An arginine on a helix of the bacterial divalent-cation tolerance protein CutA is the landmark of this binding site. In the starting antibody Fv, a tyrosine, a serine and a tryptophan of the light chain gather around it. All structures and changes in binding described here come from computation, not measurement.

Target: MKRQGSGGTRTGQRRRAIVVLVTAASERQADRIGRALVKSELAACVNILPGARSIFRWEGKLSQEREVLLIVKSRADLFGRLAAEVKRLHSYQVPEVIAVPISHGTADYLAWIQKTTHK

Starting design: VH: EVQLQESGPSLVKPSQTLSLTCSVTGDPEEAEELSWIRKFPGNKLEYMGYILHNGSTVYHPSLKSRISITRDTSKNQHYLQLSSVTTEDTATYYCANLRGDYWGEGTLVTVSA VL: DIVLTQSPATLSVTPGDSVSLSCRASQSVEVALHWYQQKSHESPRLLIKYADLRESGIPSRFSGSGSGTDFTLSINSVETEDFGMYFCQQSFKKPWTFGGGTKLEIK

The two are predicted to dock like this:
Amino acid sequence: MKRQGSGGTRTGQRRRAIVVLVTAASERQADRIGRALVKSELAACVNILPGARSIFRWEGKLSQEREVLLIVKSRADLFGRLAAEVKRLHSYQVPEVIAVPISHGTADYLAWIQKTTHK
Amino acid sequence: EVQLQESGPSLVKPSQTLSLTCSVTGDPEEAEELSWIRKFPGNKLEYMGYILHNGSTVYHPSLKSRISITRDTSKNQHYLQLSSVTTEDTATYYCANLRGDYWGEGTLVTVSA
Amino acid sequence: DIVLTQSPATLSVTPGDSVSLSCRASQSVEVALHWYQQKSHESPRLLIKYADLRESGIPSRFSGSGSGTDFTLSINSVETEDFGMYFCQQSFKKPWTFGGGTKLEIK
């Protein structure tokens, strides 16, 4: 089955559902960020998973921190504003805000993401 | 939905402490985090500071030595205190939720001898 | 502090005209730039968040654009209810700051 017309490809790519991964320093910060993203319609849903253990190199030294992972469902065309809202609320100078496209999802769930995020 | 209302004296003498209350009615979650903004004569707006849900505060650096923002969650009220006022503190004072989509009506405070 | 410079200071127009209001930041604020309207004897009203996201209930004749240091609020076909002050505000770097405002007035 062929996709109808490539003329909508650019719009489809811009509005593609994405998962955004955000790490927060604490559950309180994660709650602030998650609530703000949903209330502002920059995200459809935010899952907050405590207990992340982060291992990384900082200033030439191996470091470890306890963090909280946010799994954010949103749209590609909202990513810039979503990232700006996270930066506004985050204690880190360089917060982790990265996204991957949702390659597959149930139709009703993907439609729900479109409906509950900013037009 | 939430409503915000500022209250307090309209006239304060120089060197005294300006004290204002912001009363929150409606959904308390909508204004759990709240900011204070003032508008000077001449239409200049200044973001004075805000209080977060955990009670921590962020203040404008120029006001840090004189400002206190607190709240009483049992009364759904937030408080602004600004000490050692001068005539340059004459302004209309607003409270707003942190996102800025709900604002109080504002209250004019004049600092005069 | 990030200084936001709005121009023009005053814009005199006839209802039906289309206008653009400028806000320039002294350093990049990325997309963390918001627009407020304040009419006489009213509180500020959020119009546009994050450069171009219109708040719910704001007429479609208002639109925002820009990123970095240069931002524009556009009003397509100004209506009589649109006259008043317009402020930009940045939330990129503390302390958060407002621009000096643009007064939109009837010609």

Heavy- and light-chain residues carry the prefixes H: and L:, and unprefixed residues belong to CutA. Numbering is sequential along each chain. The arginine is R88, met by L:Y50, L:S91 and L:W96. Elsewhere, H:E29, H:E30, H:E33 and L:D52 form salt bridges with R35, K39, R32 and R81, respectively.

## Mutant 1

H:L52D/L:L53H/L:R54Q is a far poorer predicted binder than the start, which remains the current lead. Originally, L:L53 rests against R81 and H118, L:R54 makes a backbone hydrogen bond to H118, and H:L52 has no persistent partner. The mutant cannot be placed reliably, so the damage cannot be traced to one change.

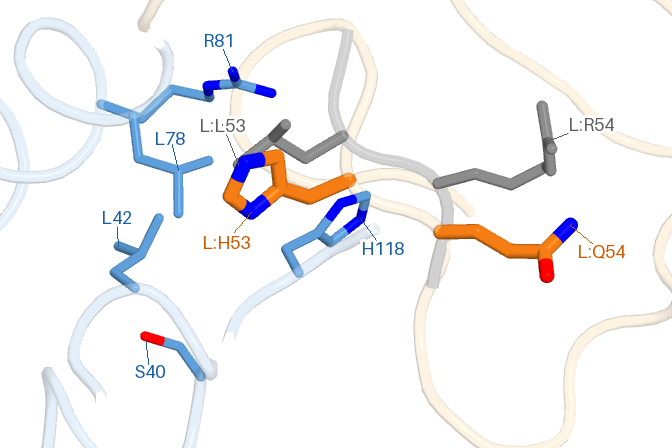
L:L53H/L:R54Q near R81 and H118, with old side chains gray, new ones orange and target residues blue. Only one of the repeated predictions is pictured each time, with dashes for its possible hydrogen bonds; only those that persist from model to model count as bonds in the text.

## Mutant 2

With H:R99L the modelled interface improves, and the change is kept. The arginine in CDR-H3 sits close to the likewise positive K39. Leucine only grazes A36, E85 and R88, while H:E33 gains contact with L89. Relief of charge repulsion probably matters more than the leucine's own packing.

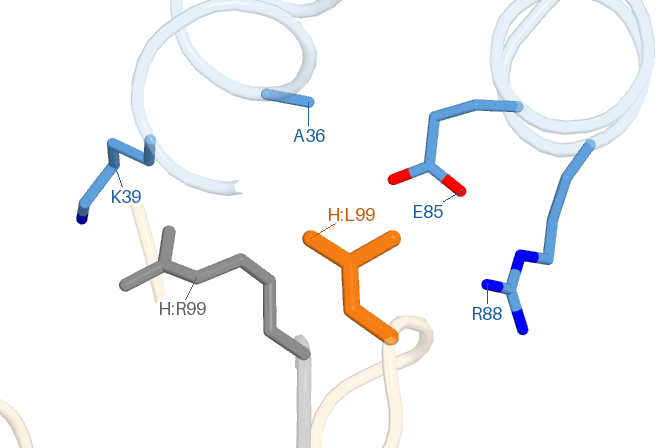
H:R99L with A36, K39, E85 and R88.

## Mutant 3

H:L52I/H:L98Y/L:S91T is predicted to destabilize the complex severely and is discarded. In the current lead, H:L98 packs against R88, which H:L52 and L:S91 only brush. A bulky tyrosine might crowd this arginine, but the mutant has no dependable binding geometry to support that idea.

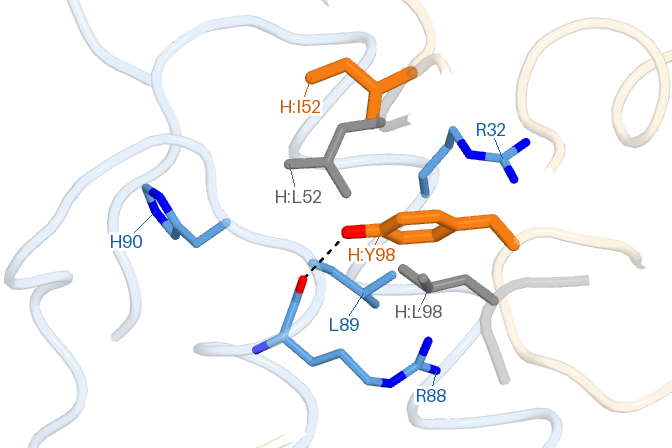
H:L52I/H:L98Y with R32, R88, L89 and H90.

## Mutant 4

Alone, L:S91T is predicted to be deleterious, so serine stays. Threonine packs more fully against R88, as does H:L99, and H:L52 reaches the target's S91, but H:E33 loses L89. Added contact need not help, and these shifts do not clearly explain the decline.

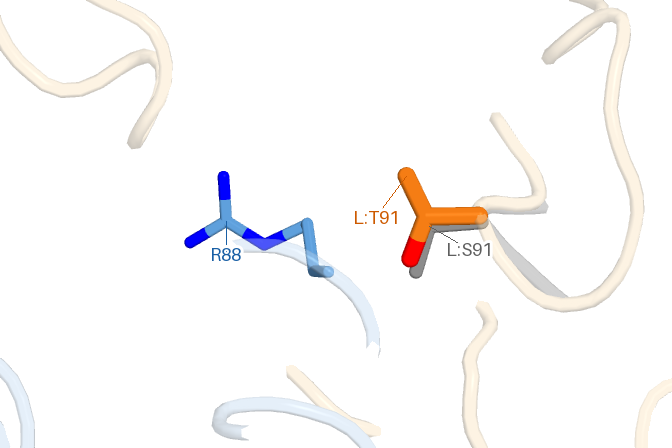
L:S91T beside R88.

## Mutant 5

The modelled interaction gets stronger with L:F92D, which joins the current lead. The CDR-L3 phenylalanine has no lasting contact, whereas aspartate forms a salt bridge and a backbone hydrogen bond with K87. Recruiting this lysine plausibly explains the gain. Packing also increases at R32, E85 and R88, and H:E29 no longer lies near the like-charged D31.

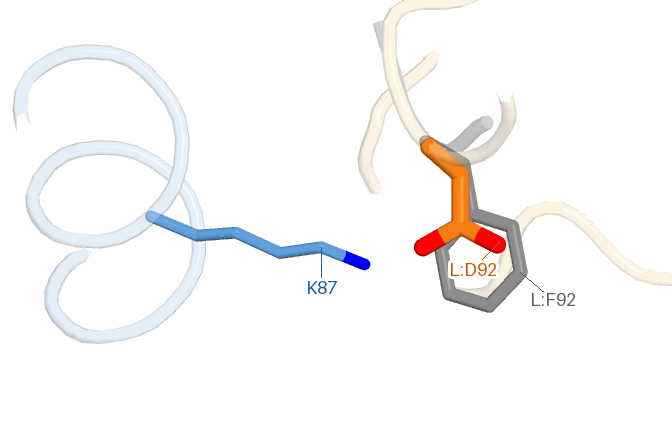
L:F92D beside K87.

## Mutant 6

H:E32D makes the modelled interface deteriorate sharply and is rejected. The CDR-H1 glutamate bridges to R28 and R32 and lies against the latter. With aspartate, no reliable complex emerges. In this background, a side chain one methylene shorter may be unable to serve both arginines.

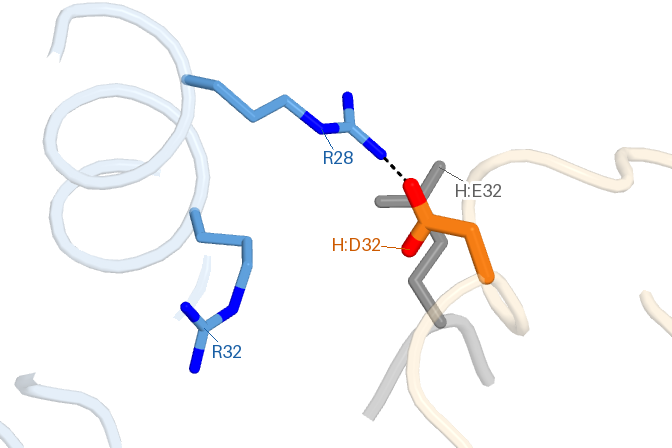
H:E32D with R28 and R32.

## Mutant 7

H:E29I/H:E33D/H:L98I is a better predicted binder and becomes the current lead. H:I29 keeps the glutamate's backbone hydrogen bond to R32 and adds packing against D31, R32 and R35; arginine's aliphatic stem can accommodate such a hydrophobic neighbor. H:D33 retains the R32 salt bridge but leaves L89. H:I98 trades leucine's contact with L89 for packing and a backbone hydrogen bond at R88.

Around them, H:L99 takes up L89 and H:Y102 hydrogen-bonds to K39, while H:E32 and H:H53 release R32. No single change can claim the credit.

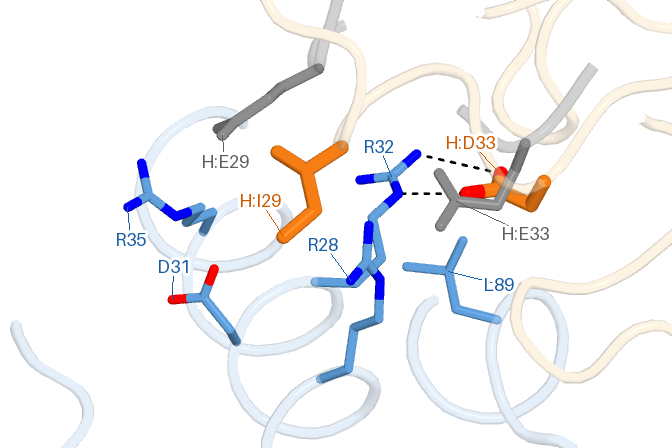
H:E29I/H:E33D with R28, D31, R32, R35 and L89.

## Mutant 8

With H:Y102F/L:Y50F/L:S91M the modelled interaction gets much weaker, and the current lead stands. The phenylalanines lack the hydroxyls with which H:Y102 can bond to K39, and L:Y50 to E85 and R88. Methionine adds bulk where serine meets R88. Either lost bonds or crowding could be responsible, but the mutant's placement is too uncertain to tell.

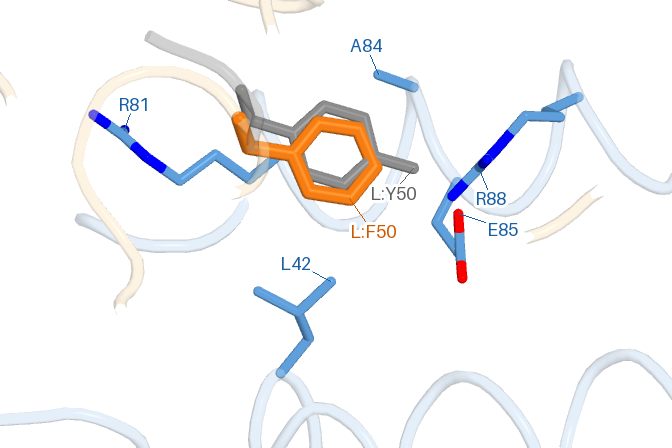
L:Y50F among L42, R81, A84, E85 and R88.

## Mutant 9

L:S91T is now predicted to be neutral and is not adopted. Serine already lies against R88, and threonine does the same. The earlier penalty apparently depends on the surrounding residues.

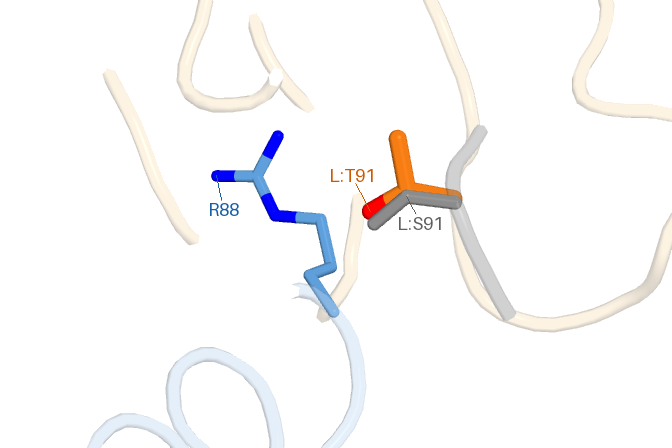
L:S91T next to R88.

## Mutant 10

H:E32D/L:A51I is predicted to stabilize the complex, and both changes are carried forward. H:D32 preserves the glutamate's packing and salt bridge with R28, while L:I51 skims R81, where alanine has no stable contact. New salt bridges join H:D27 to R35 and L:K49 to E85, although L:H34 leaves R88 and L:K49 loses its hydrogen bond to S40.

Unlike in mutant 6, the glutamate being replaced serves only R28, which may be why shortening is tolerated. Which change supplies the gain is unresolved.

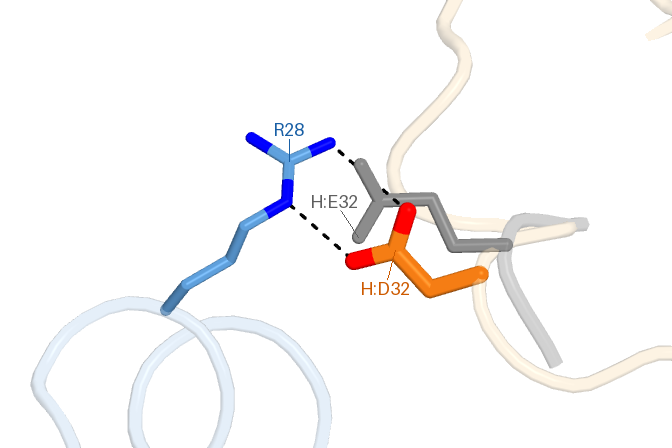
H:E32D beside R28.

## Mutant 11

H:L52M leaves predicted binding essentially unchanged, so leucine is retained. Methionine settles against L89, where leucine only skirts the stretch from R88 to S91, and H:L99 gains contact with R88. Extra packing here seems to be worth little.

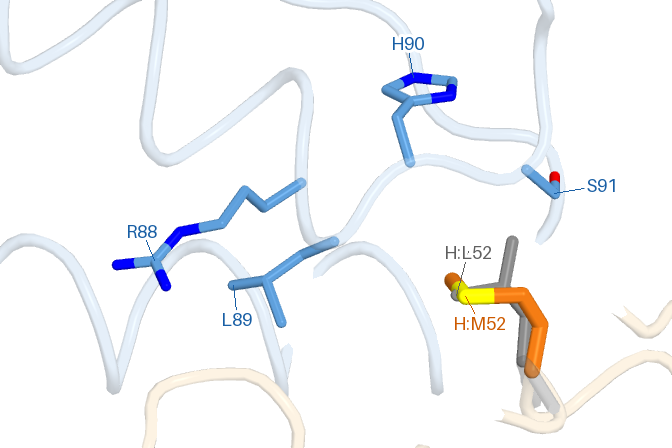
H:L52M with the target's R88, L89, H90 and S91.

## Mutant 12

H:P28Y/H:D33Q is a poorer predicted binder and is set aside. Tyrosine loses proline's faint contact with R28. Glutamine still touches R32 but cannot replace aspartate's salt bridge. The H:D27 bridge to R35 also goes, and H:I29 shifts from R28 and D31 to R35. Lost charge pairing is a likely cause, though removing proline may also reshape the loop.

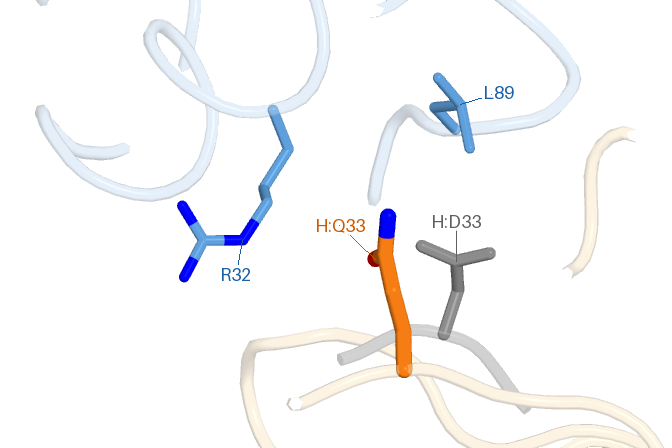
H:D33Q with R32 and L89.

## Mutant 13

The modelled interface holds steady with H:I98V/L:D52T, and neither change is kept. Valine reproduces isoleucine's packing and backbone hydrogen bond at R88. Threonine replaces the R81 salt bridge with a hydrogen bond, while H:L99 and L:H34 gain contact with R88. A neutral polar partner may suffice for R81, unless the added packing masks a loss.

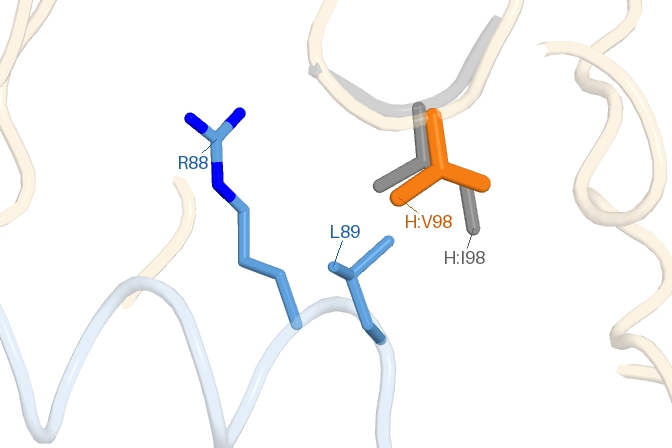
H:I98V with R88 and L89.

## Mutant 14

In the updated background, L:S91T is again predicted to be neutral, and serine remains. Either residue lies against R88. At R35, packing by H:I29 replaces the H:D27 salt bridge, with no evident net effect.

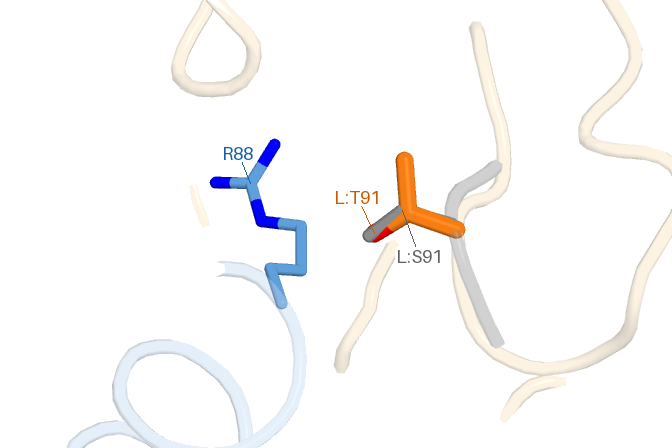
L:S91T and the target's R88.

## Mutant 15

H:E30W/L:S91Y is predicted to be strongly deleterious and is dropped. Tryptophan lies along R35 and K39 but gives up glutamate's salt bridge to K39 and backbone hydrogen bond to R32. Tyrosine contacts R88 as serine does, yet H:I98 loses its packing there, suggesting crowding. The H:D27 bridge to R35 disappears too. Either aromatic residue could be at fault.

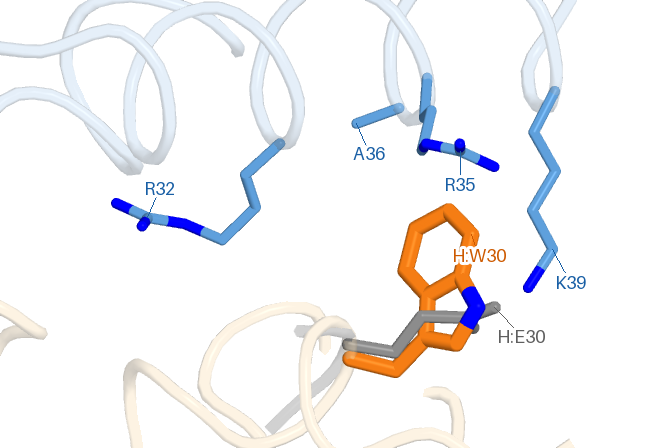
H:E30W with R32, R35, A36 and K39.

## Mutant 16

The modelled interface deteriorates greatly with H:I29F/H:L99A/L:D52Y, leaving the current lead in place. Phenylalanine meets R35 instead of isoleucine's R28, D31 and R32. Alanine loses leucine's packing against E85 and L89, and tyrosine touches R81 without aspartate's salt bridge. The L:K49 bridge to E85 also breaks. The losses probably accumulate across both chains.

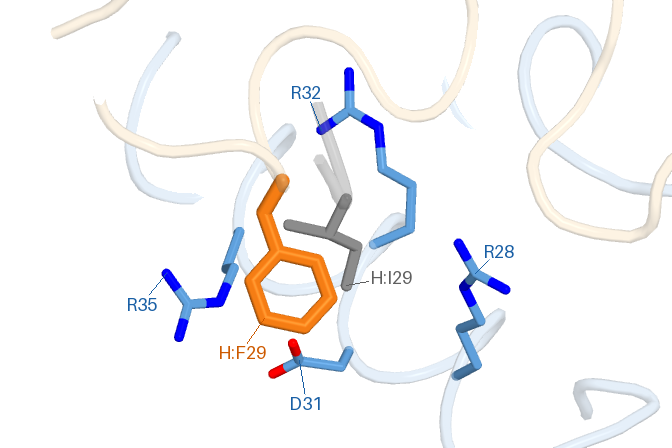
H:I29F with R28, D31, R32 and R35.

## The resulting design

The best design is mutant 10, a far better predicted binder than the start, with a confidently modelled interface. It carries H:E29I/H:E32D/H:E33D/H:L98I/H:R99L/L:A51I/L:F92D.

Final design: VH: EVQLQESGPSLVKPSQTLSLTCSVTGDPIEADDLSWIRKFPGNKLEYMGYILHNGSTVYHPSLKSRISITRDTSKNQHYLQLSSVTTEDTATYYCANILGDYWGEGTLVTVSA VL: DIVLTQSPATLSVTPGDSVSLSCRASQSVEVALHWYQQKSHESPRLLIKYIDLRESGIPSRFSGSGSGTDFTLSINSVETEDFGMYFCQQSDKKPWTFGGGTKLEIK

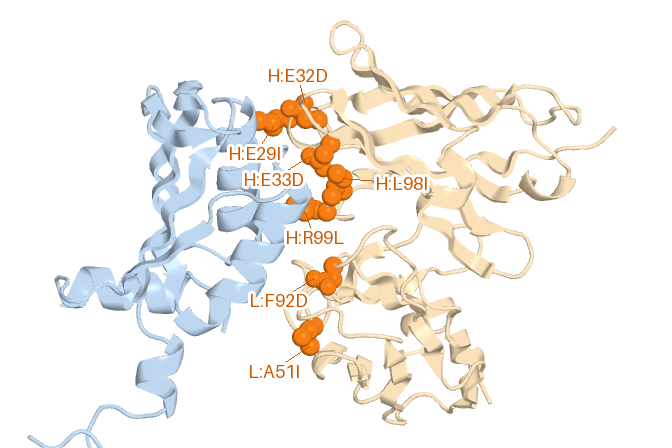
The final complex, with CutA pale blue, the binder pale orange and side chains that differ from the start as orange spheres.

## What CutA wants from a binder

The predictions favor acidic side chains facing the site's positive charges: H:D27 at R35, H:E30 and H:D101 at K39, H:D32 at R28, H:D33 at R32, and L:D92 at K87. R81 appears to accept an acidic or small polar residue at L:52. Between these pairs, the favored design uses aliphatic side chains, with H:I29 along R28, D31 and R32, isoleucine or valine at H:98 against R88, and H:L99 over E85 and L89. Around R88 it keeps the hydrogen-bonding L:Y50, the aromatic L:W96 and a small residue at L:91.

The predictions argue against a positive charge at H:99, and against shortening H:E32 while it serves both R28 and R32. Less certainly, because these changes come only in combination, they disfavor bulky residues at L:91, aromatics at H:29, H:30 or H:98, a neutral residue at H:33, and loss of the L:Y50 hydroxyl.